Engineer: The target is an HTH HARE-type domain-containing protein from Iamiaceae, possibly just one domain of it: MSFTDTIRRLEEALDERRLELAEAAAAFRAAELELASVRAVAAGAGPGTLTRMSRTDAILAVLRRAGTTMSPSEITSALHAAGRSDGYPSVTATLSYLLKASVVQRPARGRYLAV

The starting design is a 94-residue minibinder: GSSSESDDEIEARFDPPFRQIEAALERGDDRAAIALLRRAVRRFLRFVAEDDVDSAATRSIKISMLDIIDDLRDGDADDDEADQLFRLRRALQS

Here is the predicted structure of the unmutated complex.
């Protein structure tokens, strides 16, 4: 009676800790990505520079500075970190235009790269 | 003029649905992406019909939804999913 119930309680507690660890790891990785995005913007443009650009130019600046592919969420977050307020739909619509103009590439689903 | 809602407010309504769809696409869960997209499209068309608004925000949302539909059609959609995507495309373009 008590050993079986005790084992069950310990297994449930371990599962709970496993979920907490996974959530913390995800939050840490999200913070790392945000910090890297902000550092990339700061290193290249200085504060306020992206806020004066057109949406097109700001997206290109973000992509060129990143030097790697980015998702629309990552691009939008980088723009917001730089002080812009561009909405996700405006960013994705602009990316569609830039793709048609061959100014950006889409090497994989949802990943964009400056040409 | 004056309107009840700005372009920024309109886009903000759809930021969370779009981010959810993106996450599903990134993990390769096209079935979930289609379900989420269908819900977002229904909400968008209801919103547009009620306000009769044709703005930069609504055009951006529409373009983004059409792009996602095309990407999903190029994937591994089964017959039922392809039919759903076709209906969504027609609804957005009508």
């Amino acid at each position: 009676m008590s050993f079986t119930d005790t084992i069950r309680r310990l297994e449930e507690a371990l599962d709970e800790r496993r979920l907490e660890l996974a959530e913390a790891a995800a939050a840490f990785r999200a913070a790392e990505l945000e910090l890297a995005s902000v550092r990339a913007v700061a290193a290249g443009a200085g504060p306020g520079t992206l806020t004066r650009m057109s949406r097109t130019d700001a997206i290109l600046a973000v992509l060129r500075r990143a030097g790697t592919t980015m998702s629309p969420s990552e691009i939008t977050s980088a723009l917001h970190a730089a002080g812009r307020s561009d909405g996700y739909p405006s960013v994705t619509a602009t990316l569609s235009y830039l793709l048609k103009a061959s100014v950006v590439q889409r090497p994989a689903r949802g990943r964009y790269l400056a040409v | 003029g004056s309107s009840s809602e700005s372009d920024d407010e309109i886009e903000a309504r759809f930021d969370p649905p779009f981010r959810q769809i993106e996450a599903a696409l990134e993990r390769g869960d096209d079935r979930a992406a289609i379900a989420l997209l269908r819900r977002a499209v229904r909400r968008f068309l209801r919103f547009v019909a009620e306000d009769d608004v044709d703005s930069a925000a609504t055009r951006s949302i529409k373009i983004s939804m059409l792009d996602i539909i095309d990407d999903l059609r190029d994937g591994d959609a089964d017959d039922d999913e392809a039919d759903q995507l076709f209906r969504l495309r027609r609804a957005l373009q009508s």

Where do they meet?

Analyst: Binder helix 1 runs across the target's Y88, P89 and S90 and reaches its S71 and S73. Binder helix 3 covers the target's P89, T92 and A93, then offers D67 and D71 to the target's loop arginines, R106 and R109. D30, on binder helix 2, also pairs with R109. Every structure and outcome here is a computed prediction, with no binding measured.

Engineer: What do the swaps E11V and F18P do to the binder?

Analyst: The design ranks far lower. Originally, E11 hydrogen-bonds to the target's S90, and F18 rests against its Y88 and P89. The variant has no reliable placement, so its contacts can't be read. Valine lacks a hydrogen-bonding side chain and proline probably disrupts helix 1, but their effects can't be separated.

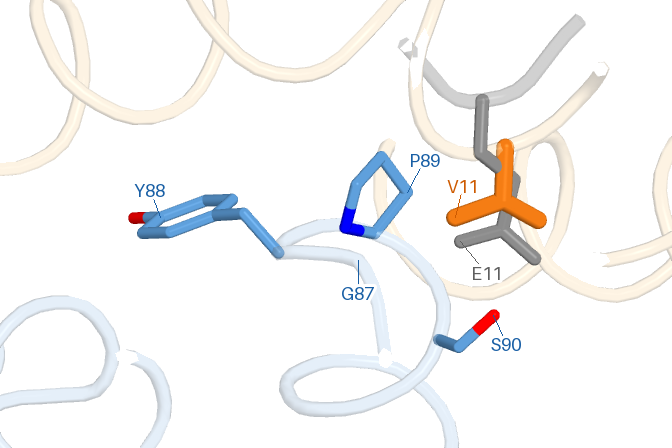
E11V near the target's G87, Y88, P89 and S90, with the old side chain gray, the new one orange and target residues blue. Throughout, dashed lines are the polar contacts of just the one model drawn; the text follows the consensus of the predictions, so the two can differ.

Engineer: And G1S with D15T?

Analyst: Predicted binding is much stronger, and this becomes the parent sequence, the best so far and the base for further swaps. Binder position 1 stays off the target. T15 keeps aspartate's contact with the target's Y88 but loses the backbone hydrogen bond. Meanwhile, binder I63 reaches the target's Y97, and D67 gains its S96 and Y112. A less polar side chain may sit better beside Y88, though neither swap is tried alone.

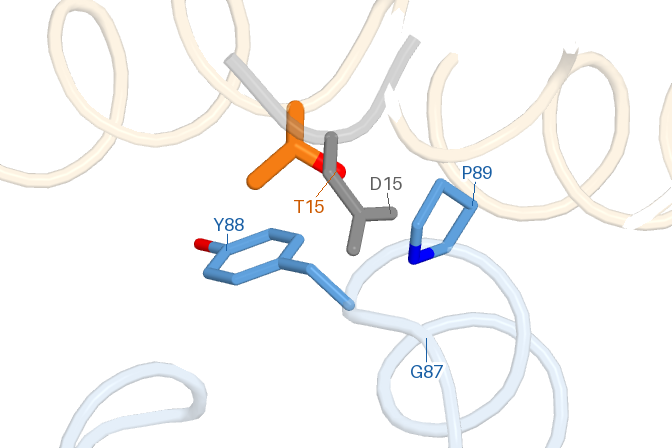
D15T beside the target's G87, Y88 and P89.

Engineer: How does a round with R19L and S60A go?

Analyst: It ranks higher, and both swaps join the parent sequence. L19 gives up arginine's hydrogen bond to the target's S73 but stays against its Y88. A60, like the serine, touches the target's P89. Small or moderately sized nonpolar groups plausibly suit these two rings, and alanine also favors a helix.

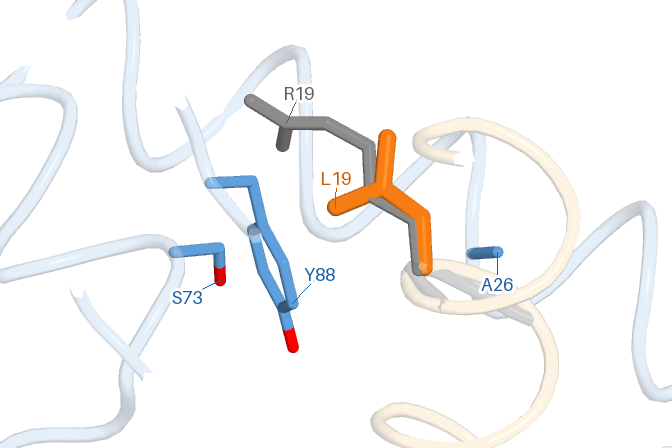
R19L near the target's A26, S73 and Y88, with the old binder overlaid on the new pose.

Engineer: What about D67S and D71N?

Analyst: The pair underperforms in silico. In the parent sequence, D67 forms a salt bridge with the target's R106 and a hydrogen bond with its Y112, whereas S67 only grazes its S96. D71 bridges to both R106 and R109, while N71 touches them without pairing charges. Removing two negative charges from this positive patch is the likely cost.

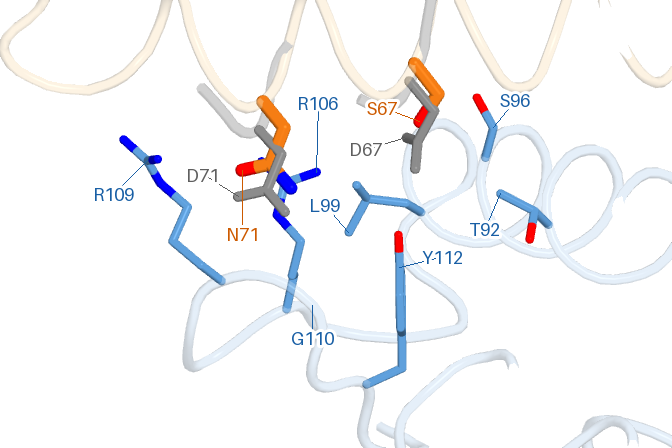
D67S and D71N among the target's S96, R106, R109 and Y112.

Engineer: Suppose D71N comes with D8A and A56E instead?

Analyst: Predicted binding is weaker than for the parent sequence. Binder position 8 is away from the interface, and E56 just brushes the target's R55. N71 still touches the target's R106 and bonds to its R109 through the backbone, but both salt bridges go. That loss is the main suspect, even with binder D67 retained.

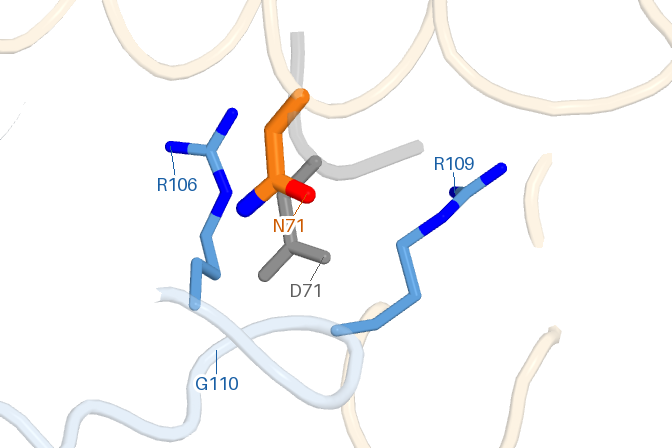
D71N beside the target's R106, R109 and G110.

Engineer: What happens with A60Q, S64Y and D67Q?

Analyst: The ranking falls a long way, and the binder has no dependable pose. In the parent sequence, A60 and S64 lie close against the target's P89 and T92, where larger side chains may not fit. Glutamine at 67 also removes the charge that pairs with the target's R106. Any of these could contribute.

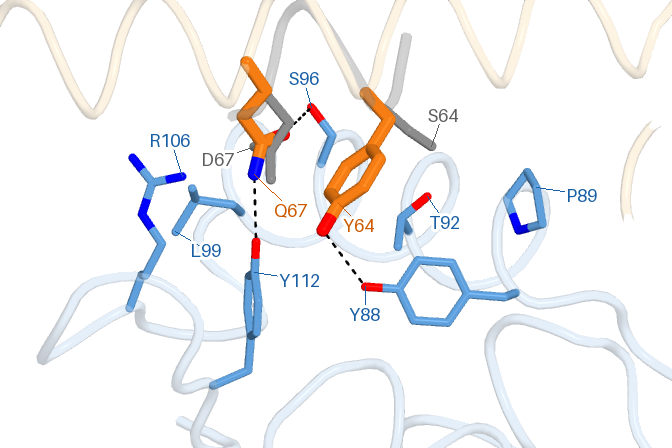
S64Y and D67Q near the target's P89, T92, S96 and R106.

Engineer: And G28D together with D71N?

Analyst: This round ranks lower. D28, in a binder loop, makes a new salt bridge to the target's R109. However, N71 keeps only a contact with the target's R106, and binder D74 loses its bridge to that arginine. An acid added elsewhere apparently doesn't make up for the one at 71.

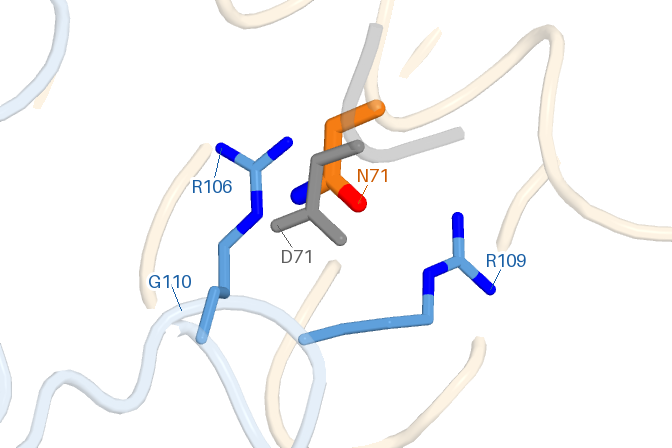
D71N facing the target's R106, R109 and G110.

Engineer: How do F18H and A60G fare?

Analyst: They underperform in silico by a wide margin. H18 stays against the target's Y88 and hydrogen-bonds to its S73, but leaves P89, which G60 hardly reaches. Binder L19 and E22 also lose interactions with Y88. Both swaps remove nonpolar cover from the proline, and glycine may loosen helix 3 too.

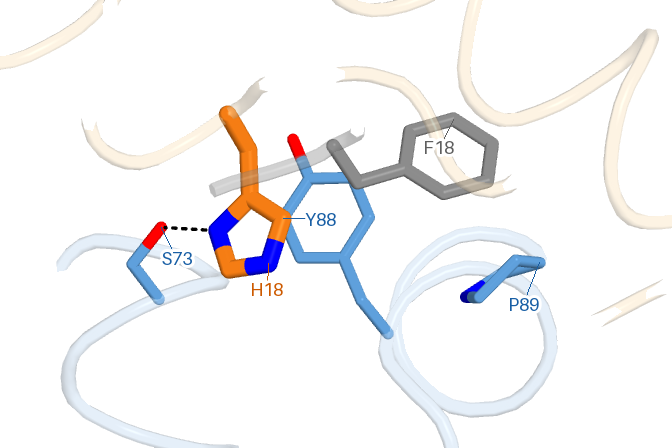
F18H among the target's S73, Y88 and P89.

Engineer: What comes of D8A, S64A and F86E?

Analyst: The design outperforms the parent sequence in silico, so all three are carried forward. Binder positions 8 and 86 have no lasting contact with the target. A64 remains against the target's T92 while shedding serine's hydrogen bonds to the backbone of its P89 and A93. Those bonds seem dispensable, but the contacts don't explain the gain.

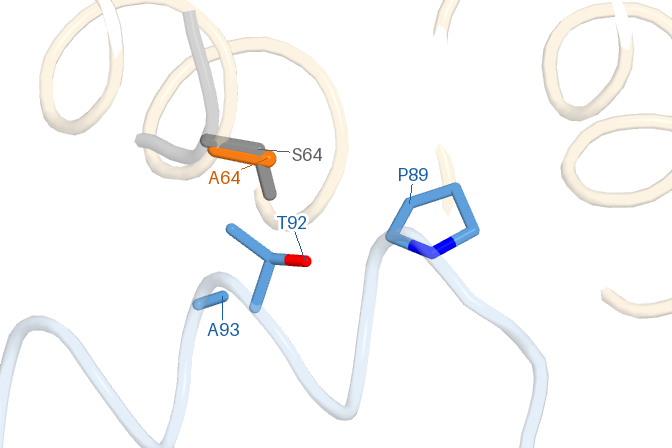
S64A beside the target's P89, T92 and A93.

Engineer: Then L25A, D30N and A64L?

Analyst: Predicted binding is far weaker. A25 trades leucine's packing against the target's R109 for a backbone hydrogen bond, and N30 replaces a salt bridge to R109 with a hydrogen bond. L64 touches more of the target, spanning Y88, P89 and T92, yet binder F18 loses P89 and E11 loses its bond to the S90 backbone. Leucine may be crowding helix 1 aside, on top of a poorer hold on R109.

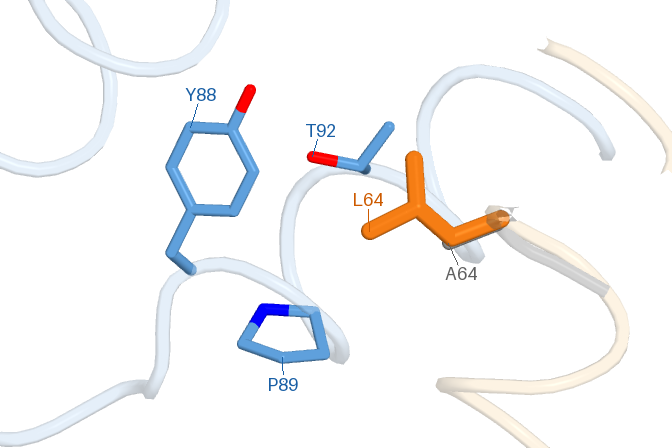
A64L against the target's Y88, P89 and T92, with the old binder overlaid on the new pose.

Engineer: Where do E11L and D30S land?

Analyst: They rank below the parent sequence. L11 still touches the target's P89 but cannot make glutamate's hydrogen bonds to its S90. S30 only skims the target's R109, and binder D71 loses its salt bridge there too. Polar anchors disappear at both ends of the site, so either swap could be responsible.

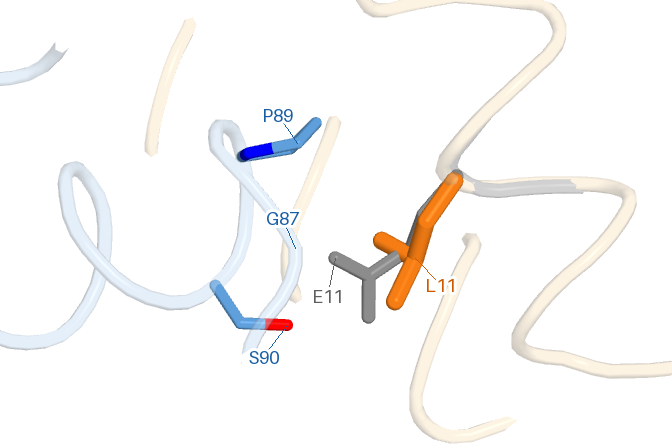
E11L near the target's G87, P89 and S90, with the old binder overlaid on the new pose.

Engineer: What about E26L, A60S and A64S?

Analyst: The ranking is about level, and the parent sequence stays. Binder L26 exchanges a salt bridge with the target's R111 for packing against its S71, G110 and R111. S60 still touches the target's P89, and S64 hydrogen-bonds to its P89, T92 and A93. Small polar side chains look tolerable here, though gains and losses could be cancelling.

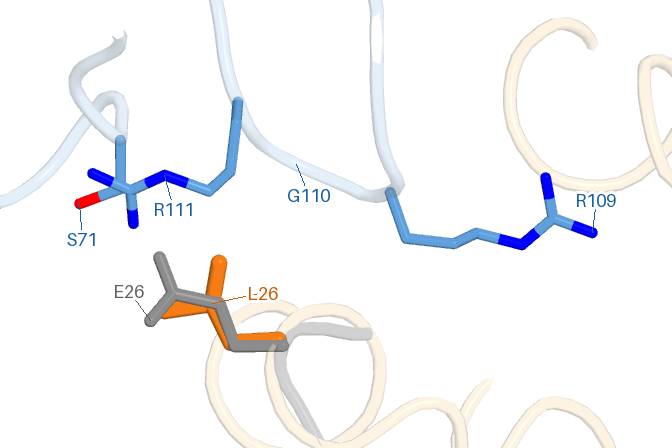
E26L beside the target's S71, R109, G110 and R111, with the old binder overlaid on the new pose.

Engineer: And F18H paired with E22D?

Analyst: That variant underperforms in silico. H18 keeps the target's Y88 but touches its T92 in place of P89. Binder E22 hydrogen-bonds to the target's S71, S73 and Y88, whereas D22, one carbon shorter, reaches only Y88. Keeping the charge seems insufficient without the reach, though histidine again leaves the proline and may share the blame.

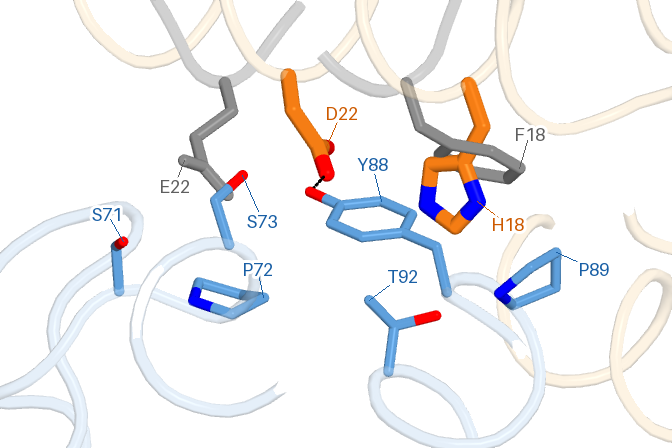
E22D and F18H among the target's S71, S73, Y88, P89 and T92.

Engineer: What do L19F and L72V give?

Analyst: Predicted binding weakens. F19 keeps the target's Y88 and adds its A26 and A30, but binder T15 loses Y88 and binder E26 loses the target's R111. V72 is left with a faint contact where leucine's backbone bonds to the target's R109. The bulky ring may shift helix 1, or valine, a poorer helix former, may unsettle helix 3.

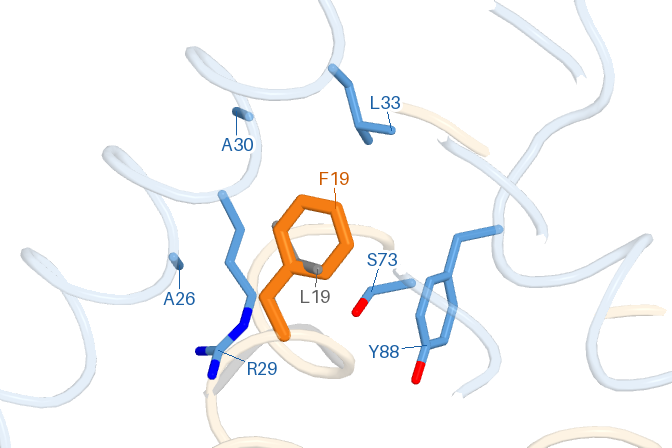
L19F near the target's A26, A30, S73 and Y88, with the old binder overlaid on the new pose.

Engineer: How about L25E with D71S?

Analyst: This ranks much lower. Despite its charge, E25 forms no salt bridge with the target's R109 and largely loses leucine's packing there. S71 scarcely reaches the target's R106, R109 and G110, and the backbone bond from binder L72 goes too. R109 seems to want nonpolar contact along its chain as well as a well-placed acid.

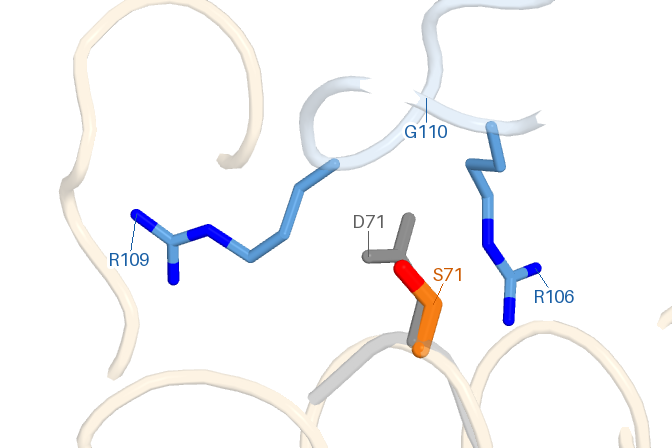
D71S near the target's R106, R109 and G110, with the old binder overlaid on the new pose.

Engineer: And a round combining L25I, D67S and D71N?

Analyst: The result is weaker predicted binding. I25 preserves the packing against the target's R109, and N71 still bonds to the backbone of its G110. But neither N71 nor S67 can form a salt bridge, and S67 only brushes its neighbors on the target. Lost charge pairing is again the likeliest explanation.

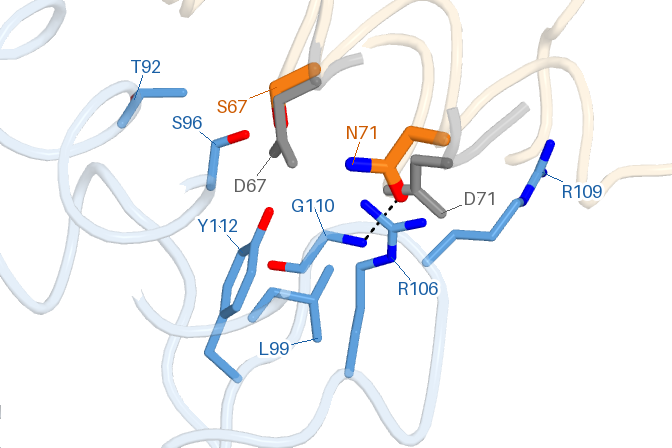
D67S and D71N facing the target's S96, R106, R109, G110 and Y112.

Engineer: Which design is best overall?

Analyst: The one carrying G1S, D8A, D15T, R19L, S60A, S64A and F86E. It ranks far above the start, with a confidently predicted interface: SSSSESDAEIEARFTPPFLQIEAALERGDDRAAIALLRRAVRRFLRFVAEDDVDSAATRAIKIAMLDIIDDLRDGDADDDEADQLERLRRALQS

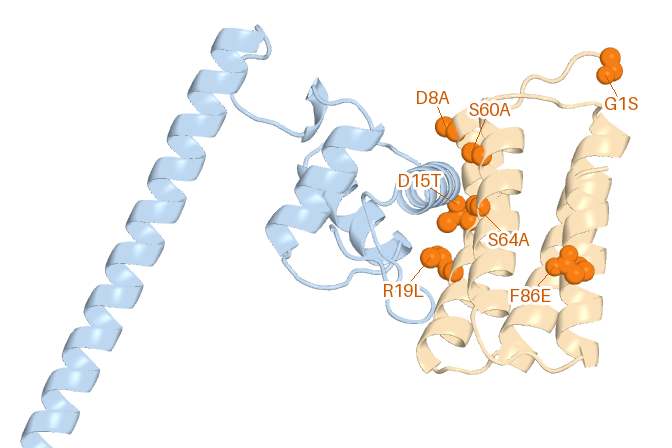
The final complex, with the target pale blue, the binder pale orange and side chains that differ from the start as orange spheres.

Engineer: So what does this target want from a binder?

Analyst: The predictions favor nonpolar cover for the target's Y88 and P89, from binder F18 and L19 with T15 alongside. Binder positions 60 and 64 do best small, as alanine or serine. Around that core, the favored designs keep E11 for the target's S90 and the long reach of E22 for its S71 and S73.

The target's R106 and R109 appear to want acids at binder positions 30, 67 and 71, with a nonpolar side chain such as L25 against R109. Every variant lacking D71 ranks lower, although swaps always come in groups, so each single-position preference is an inference.

The predictions argue against neutralizing those acids, shortening E22, putting proline or histidine at 18, or placing glycine at 60. They also disfavor added bulk at 60 and 64 or an aromatic ring at 19, even where the larger side chain touches more of the target.